Scientist: How does a small protein grip a helix that mixes greasy, aromatic side chains with positively charged lysines and arginines? That is the problem posed by this site on protein YibB from Psittacicella melopsittaci.

The target sequence is: MTLANLDNSISIVTAFYDLGRANWKGFERSVDYYFNNFARLAQLENEMVVYVASEEHKERVLALRGNRKTEVVIYDLFKEQADLVQRVKAVLENPEYKSKVKPELLENGNIEYFNAEYDVVNFAKTLFINHAIENNLVSHEQVAWVDFGYHRNKKFCKNISEWRFAFTPDKINFFNVIKAKRIPPFNTEEQIFRFMYENIVYIVGCIIVGNRKAWQEFNQLLYPIIDELLARNIIDDDQGVYMYCVHKKPELFKINYVGKRWRIQNIVNNYNDQTLRAKVFQFWQKIKG

The starting design, an 87-residue minibinder, is: SADDSNLSADDREIVNDYIANMLDDFSTTQDMKDVLRALYSELTDPNDQRDLLYAIIDMLDNPDDYGLTDEQIEAAELVIEEYKGDL

Computed backbone of the complex, before any changes:
Amino acid sequence: MTLANLDNSISIVTAFYDLGRANWKGFERSVDYYFNNFARLAQLENEMVVYVASEEHKERVLALRGNRKTEVVIYDLFKEQADLVQRVKAVLENPEYKSKVKPELLENGNIEYFNAEYDVVNFAKTLFINHAIENNLVSHEQVAWVDFGYHRNKKFCKNISEWRFAFTPDKINFFNVIKAKRIPPFNTEEQIFRFMYENIVYIVGCIIVGNRKAWQEFNQLLYPIIDELLARNIIDDDQGVYMYCVHKKPELFKINYVGKRWRIQNIVNNYNDQTLRAKVFQFWQKIKG
Amino acid sequence: SADDSNLSADDREIVNDYIANMLDDFSTTQDMKDVLRALYSELTDPNDQRDLLYAIIDMLDNPDDYGLTDEQIEAAELVIEEYKGDL
């Protein structure tokens, strides 16, 4: 890598698809809940591409973005991915699949085991980013996925106007908040499938950063893996499927441990080149190895 | 004084929490001093270096707030003494 390739600028891609979550027993969240959270994310000066299903939601996004560089794309994800939705649904409804899922997860109604659209929208992060790259909607080499509702609290991103940081190039940067030694091993297919059946989370899906090449490779890896898993009568949401992606092509990924004391929502504050707090955090992480 | 710092009170507290946690990984005053010197030297912006020193001074004025050990206090004092001319 040359110094000319050290680019701190980040294009942000996000999406909002209303899955009727206001009516999910035990998991109720309104459309307004998501837009209130997005209002905080929307304050970043970074260019942003936002995928939505309707003109109404596009207008709400643009109102919250104001004069900040924004592209909103109306994209009918569930129409375009209708075959995938049906294939995921068939697996989720299969009694053999259900017999392997930890019973408490079915009893509690954990949505990734019942709602195919939930799983499909969470897989689509790589699809949206590659669509944005292919259509020249992003201008920076680094592209970040950030969940629409990522900023749940007004104190995150305090004193930050723009998210800038040089992430490891040619890798998809995942983050986690728990050390590998504190979870079951995940060195074999069987061990990784248990993560899917037991909802064991190691990689979080709410924020992901990579350069354009890494995102293209990730999309080319992910969807064939989804096809393979479905053919084998197993599926999970993005976080479980990502474990299998890392298993199949570990060199494409870097998993950044952000520490148990630092909430996942502090990533923009700590992976930043503009503040002393971020510089001290990065120095500390570097010497920890 | 800490009033001359460009670092907000909230960010100063966070910086000092990071420093205290970082120093917990070391056992000797000399190693703690050496890691603080490395941090200071890696900050190339003189304003950041000055703000770091002011944060450390505030930490030393309130050591119980950060749970500092005697070794950590000594290391921080030695770093302030070494770099106080940059204030």

Colleague: Every structure and outcome here comes from computation, and none from an assay. Each variant is made from the best design so far and compared with it.

Scientist: The binder's A38, in helix 2, rests against the target's F283. What does A38V do to binding strength?

Colleague: Predicted binding strength decreases, so alanine stays. The variant has no reliable placement on the target, so it is only a guess that branched valine crowds the ring.

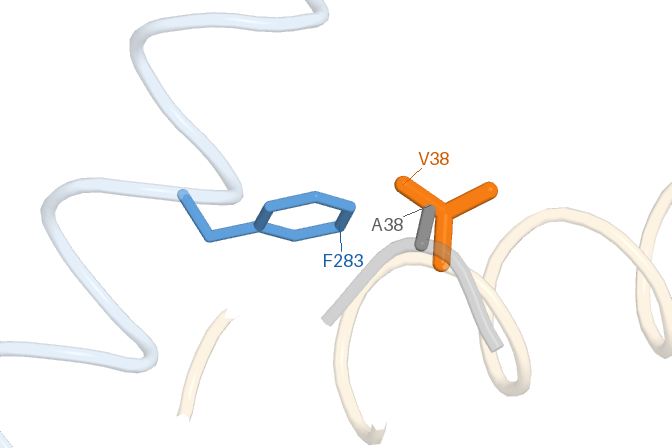
A38V beside target F283, with the old side chain gray, the new one orange and target residues blue. In every panel, a dashed line is a polar contact in that particular model; the text goes by what most predictions agree on, which may be fewer bonds.

Scientist: In binder helix 1, M22 touches target F283, W284 and I287. Is M22I expected to enhance or reduce affinity?

Colleague: It is expected to enhance it greatly, and the mutation is carried forward. Isoleucine meets the same residues, so the contacts alone don't explain the gain. Perhaps its stiffer, branched shape fits this hydrophobic patch while giving up less freedom than methionine.

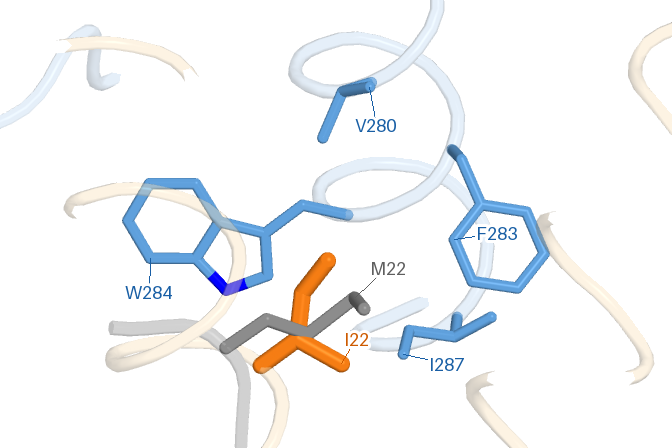
M22I among target V280, F283, W284 and I287.

Scientist: L39, in binder helix 2, lies against target V280 and F283. Which way does L39V shift affinity?

Colleague: Downward, by prediction, so leucine stays. Valine keeps F283 but loses V280, which the binder's I19 now touches. The shorter side chain probably cannot span both partners.

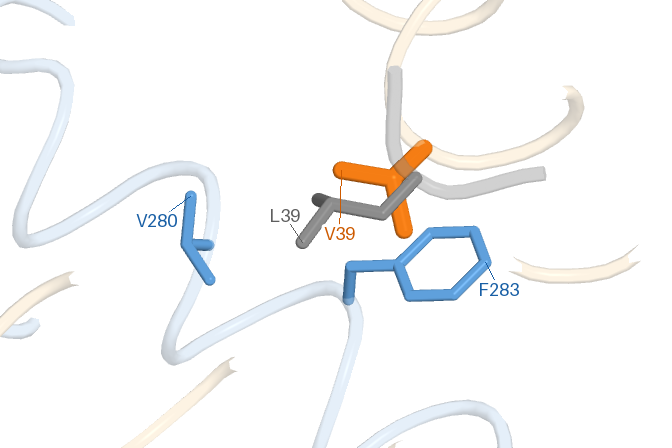
L39V with target V280 and F283.

Scientist: The binder's loop residue L43 contacts target L276 and K279. What is the impact of L43F?

Colleague: Computed binding strength falls sharply, and the mutation is dropped. Phenylalanine has the same partners, leaving the cause unclear, though a flat, rigid ring may fit them less well.

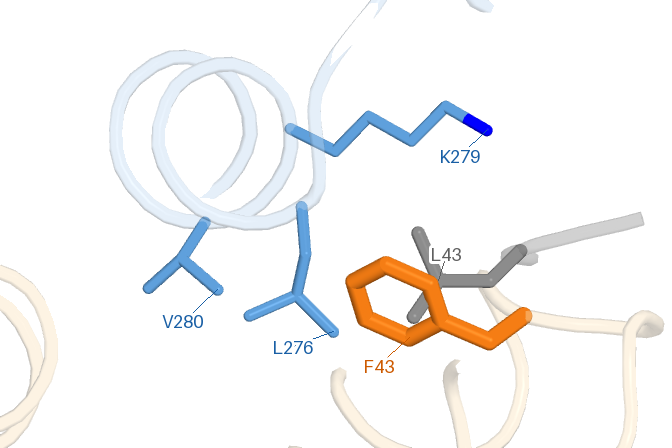
L43F near target L276, K279 and V280.

Scientist: Back at the binder's L39, against target V280 and F283, should L39W enhance or reduce affinity?

Colleague: A large reduction is expected, with no dependable bound arrangement. Tryptophan is plausibly too bulky where valine is too short, and leucine remains.

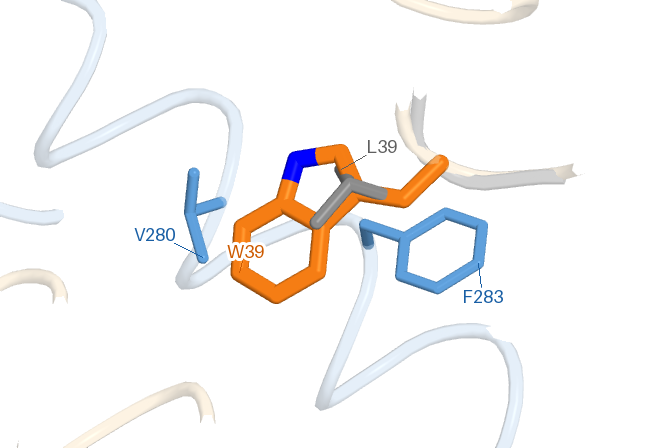
L39W laid onto the earlier design's pose, beside target V280 and F283.

Scientist: V15, in binder helix 1, touches target L276 and R277. In which direction does V15S move affinity?

Colleague: Steeply downward in the prediction, so valine is kept. How this variant would sit is uncertain. Small, polar serine presumably makes a poor cover for the target's leucine and the carbon stem of its arginine.

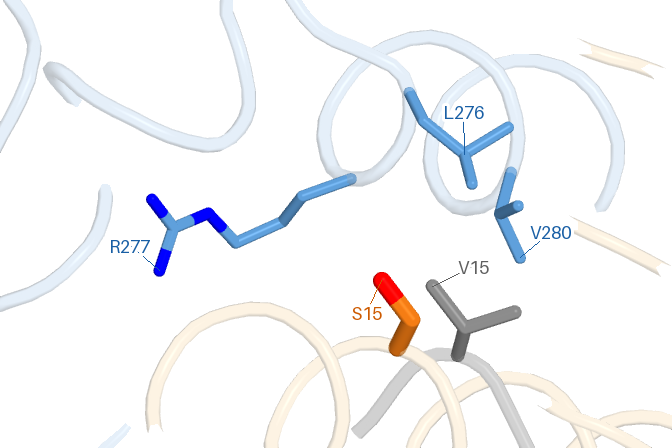
V15S with target L276, R277 and V280.

Scientist: S8, in a binder loop, has no lasting contact with the target. How does S8D affect binding?

Colleague: Predicted binding strength increases, and S8D joins M22I in the best design so far. The new aspartate and the binder's D11 both gain salt bridges to target K158, although binder V15 loses touch with target L276. Added negative charge beside a lysine is the likely benefit.

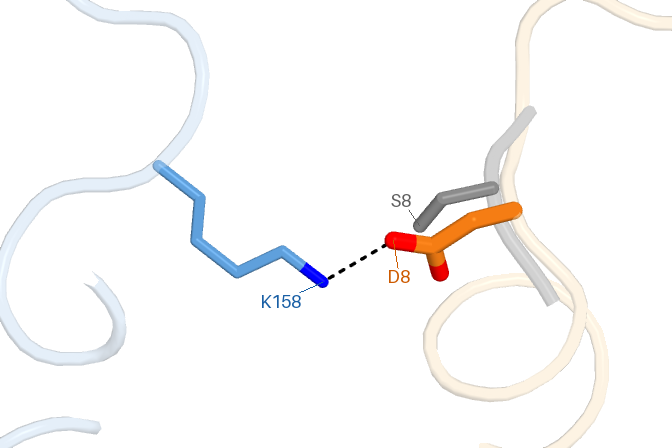
S8D beside target K158.

Scientist: V35, in binder helix 2, leans on target F283. Would V35W be affinity-enhancing or affinity-reducing?

Colleague: It is expected to be strongly reducing, so valine stays. No trustworthy complex emerges, but I suspect the large indole ring finds too little room beside F283.

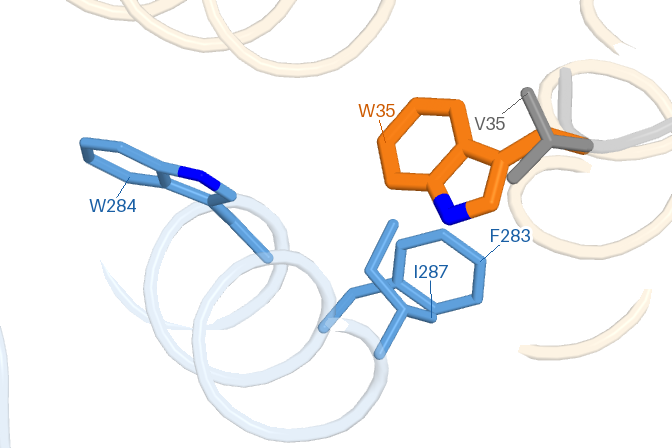
V35W laid onto the earlier design's pose, with target F283, W284 and I287.

Scientist: I14, in binder helix 1, lies along target R277. Where does I14E send affinity?

Colleague: Downward; modelled affinity drops, and isoleucine is retained. Glutamate still touches R277 and forms a salt bridge with target R263. The binder's D17 switches its bridge from target R261 to R263, while binder Y18 gains contact with R263 and binder V15 with target V280. These additions apparently fail to repay the loss of isoleucine's hydrophobic bulk and the original pairing.

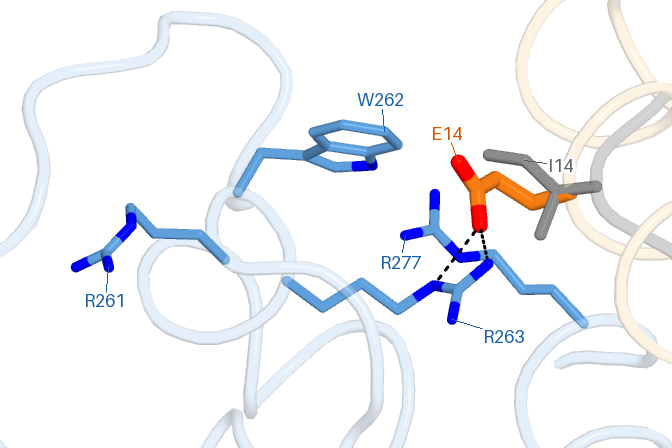
I14E among target R261, W262, R263 and R277.

Scientist: D25, in binder helix 1, only grazes target K288. What effect does D25E have?

Colleague: Computed binding strength is essentially unaffected, so aspartate stays. The longer glutamate rests against K288 without forming a salt bridge. With the charge unchanged, that contact seems to add little.

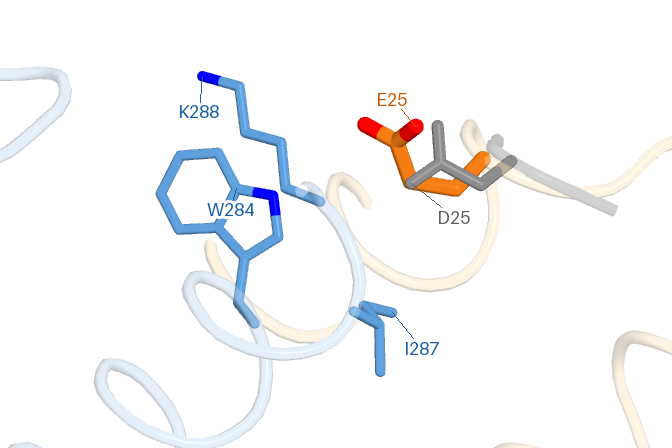
D25E near target W284, I287 and K288.

Scientist: The binder's I22 sits against target F283, W284 and I287. Is I22V likely to enhance or reduce affinity?

Colleague: It is predicted to reduce it, and isoleucine remains. Valine holds F283 and W284 but no longer reaches I287. Since methionine also trails isoleucine, this position appears to need both branching and sufficient length.

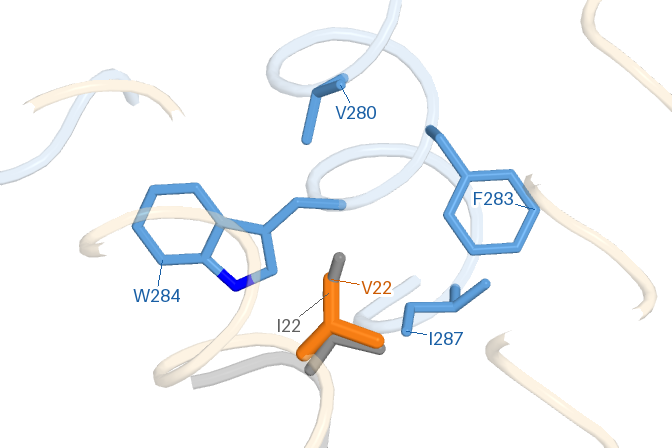
I22V among target V280, F283, W284 and I287.

Scientist: D48, in binder helix 3, forms a salt bridge with target K279. Which way does affinity go with D48E?

Colleague: Down, as computed, so the mutation is set aside. Glutamate keeps the bridge and adds packing against target L276 and K279, so the contacts don't account for the drop. Its extra flexibility may carry a cost.

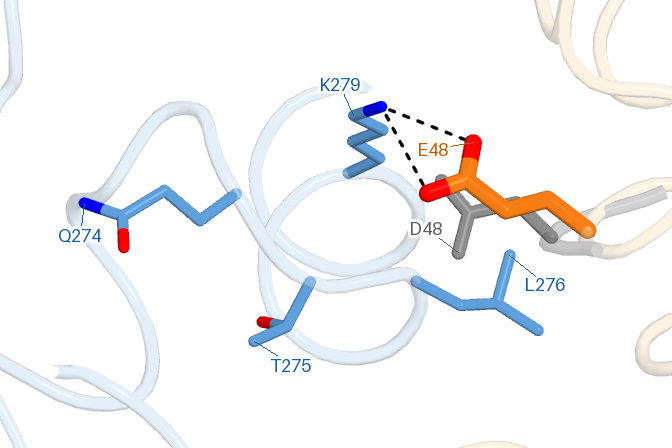
D48E with target Q274, T275, L276 and K279.

Scientist: Y18, in binder helix 1, hydrogen-bonds to target N270 and nestles against V280, F281 and W284. How does Y18M change binding strength?

Colleague: Predicted binding strength decreases greatly, so tyrosine stays. Methionine keeps the hydrophobic partners and, like binder D11, gains packing with target R277, but the hydrogen bond disappears. The binder also loses D17's bridge to target R261, F26's contact with target I287 and E42's with target F283. The ring and its hydroxyl may help position the wider interface.

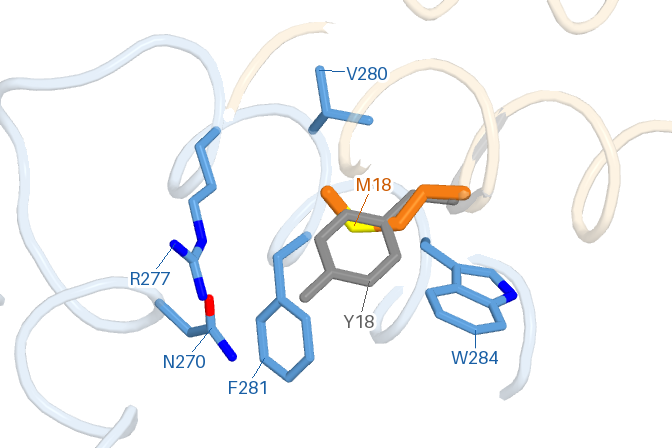
Y18M among target N270, R277, V280, F281 and W284.

Scientist: Returning to the binder's I14, alongside target R277, would I14A enhance or reduce affinity?

Colleague: A reduction is expected, and isoleucine stays. Alanine still touches R277 and binder V15 regains target L276, but binder D17 loses its bridge to target R261. Glutamate here costs that same bridge, suggesting that a substantial hydrophobic side chain supports the local arrangement.

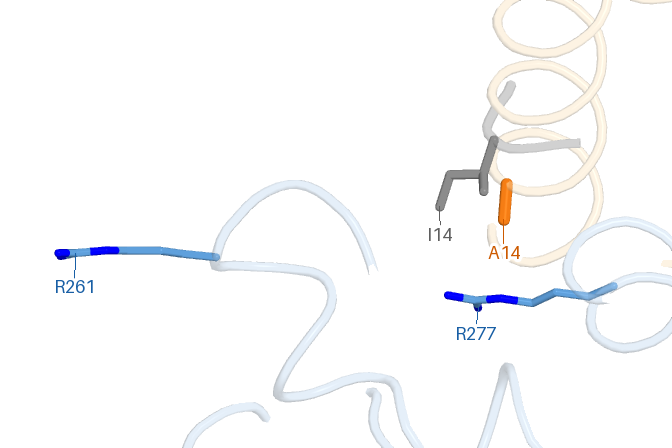
I14A with target R261 and R277.

Scientist: Which design is best overall?

Colleague: The one carrying M22I and S8D. It is predicted to bind far better than the start, with a confidently modelled interface.

Its sequence is: SADDSNLDADDREIVNDYIANILDDFSTTQDMKDVLRALYSELTDPNDQRDLLYAIIDMLDNPDDYGLTDEQIEAAELVIEEYKGDL

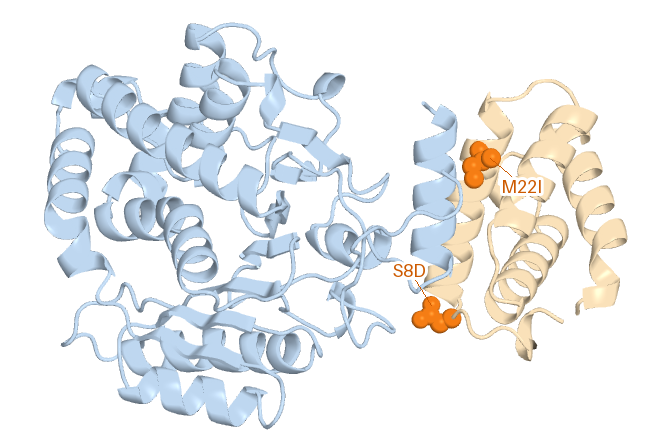
The whole final complex, with the target pale blue, the binder pale orange and the side chains changed by S8D and M22I as orange spheres.

Scientist: So what does this target want from a binder?

Colleague: The predictions favor a closely fitted hydrophobic center with acidic residues around it. On binder helix 1, that means tyrosine at 18, reaching target N270 and the aromatic rings, and isoleucine at 22, spanning target F283, W284 and I287. The binder's nonpolar I14 and V15 cover target R277. Its V35, A38 and L39 surround target F283, while its L43 meets target L276 and K279.

Around that center, the favored design pairs binder D8 and D11 with target K158, binder E13 and D17 with target R261, binder E42 with target K286, and binder D48 with target K279.

The predictions argue against aromatic bulk at binder positions 35, 39 and 43, enlarging 38 or 48, shortening 14, 22 or 39, polar replacements at 14 or 15, and methionine at 18. They reward the fit of a side chain more consistently than an added contact.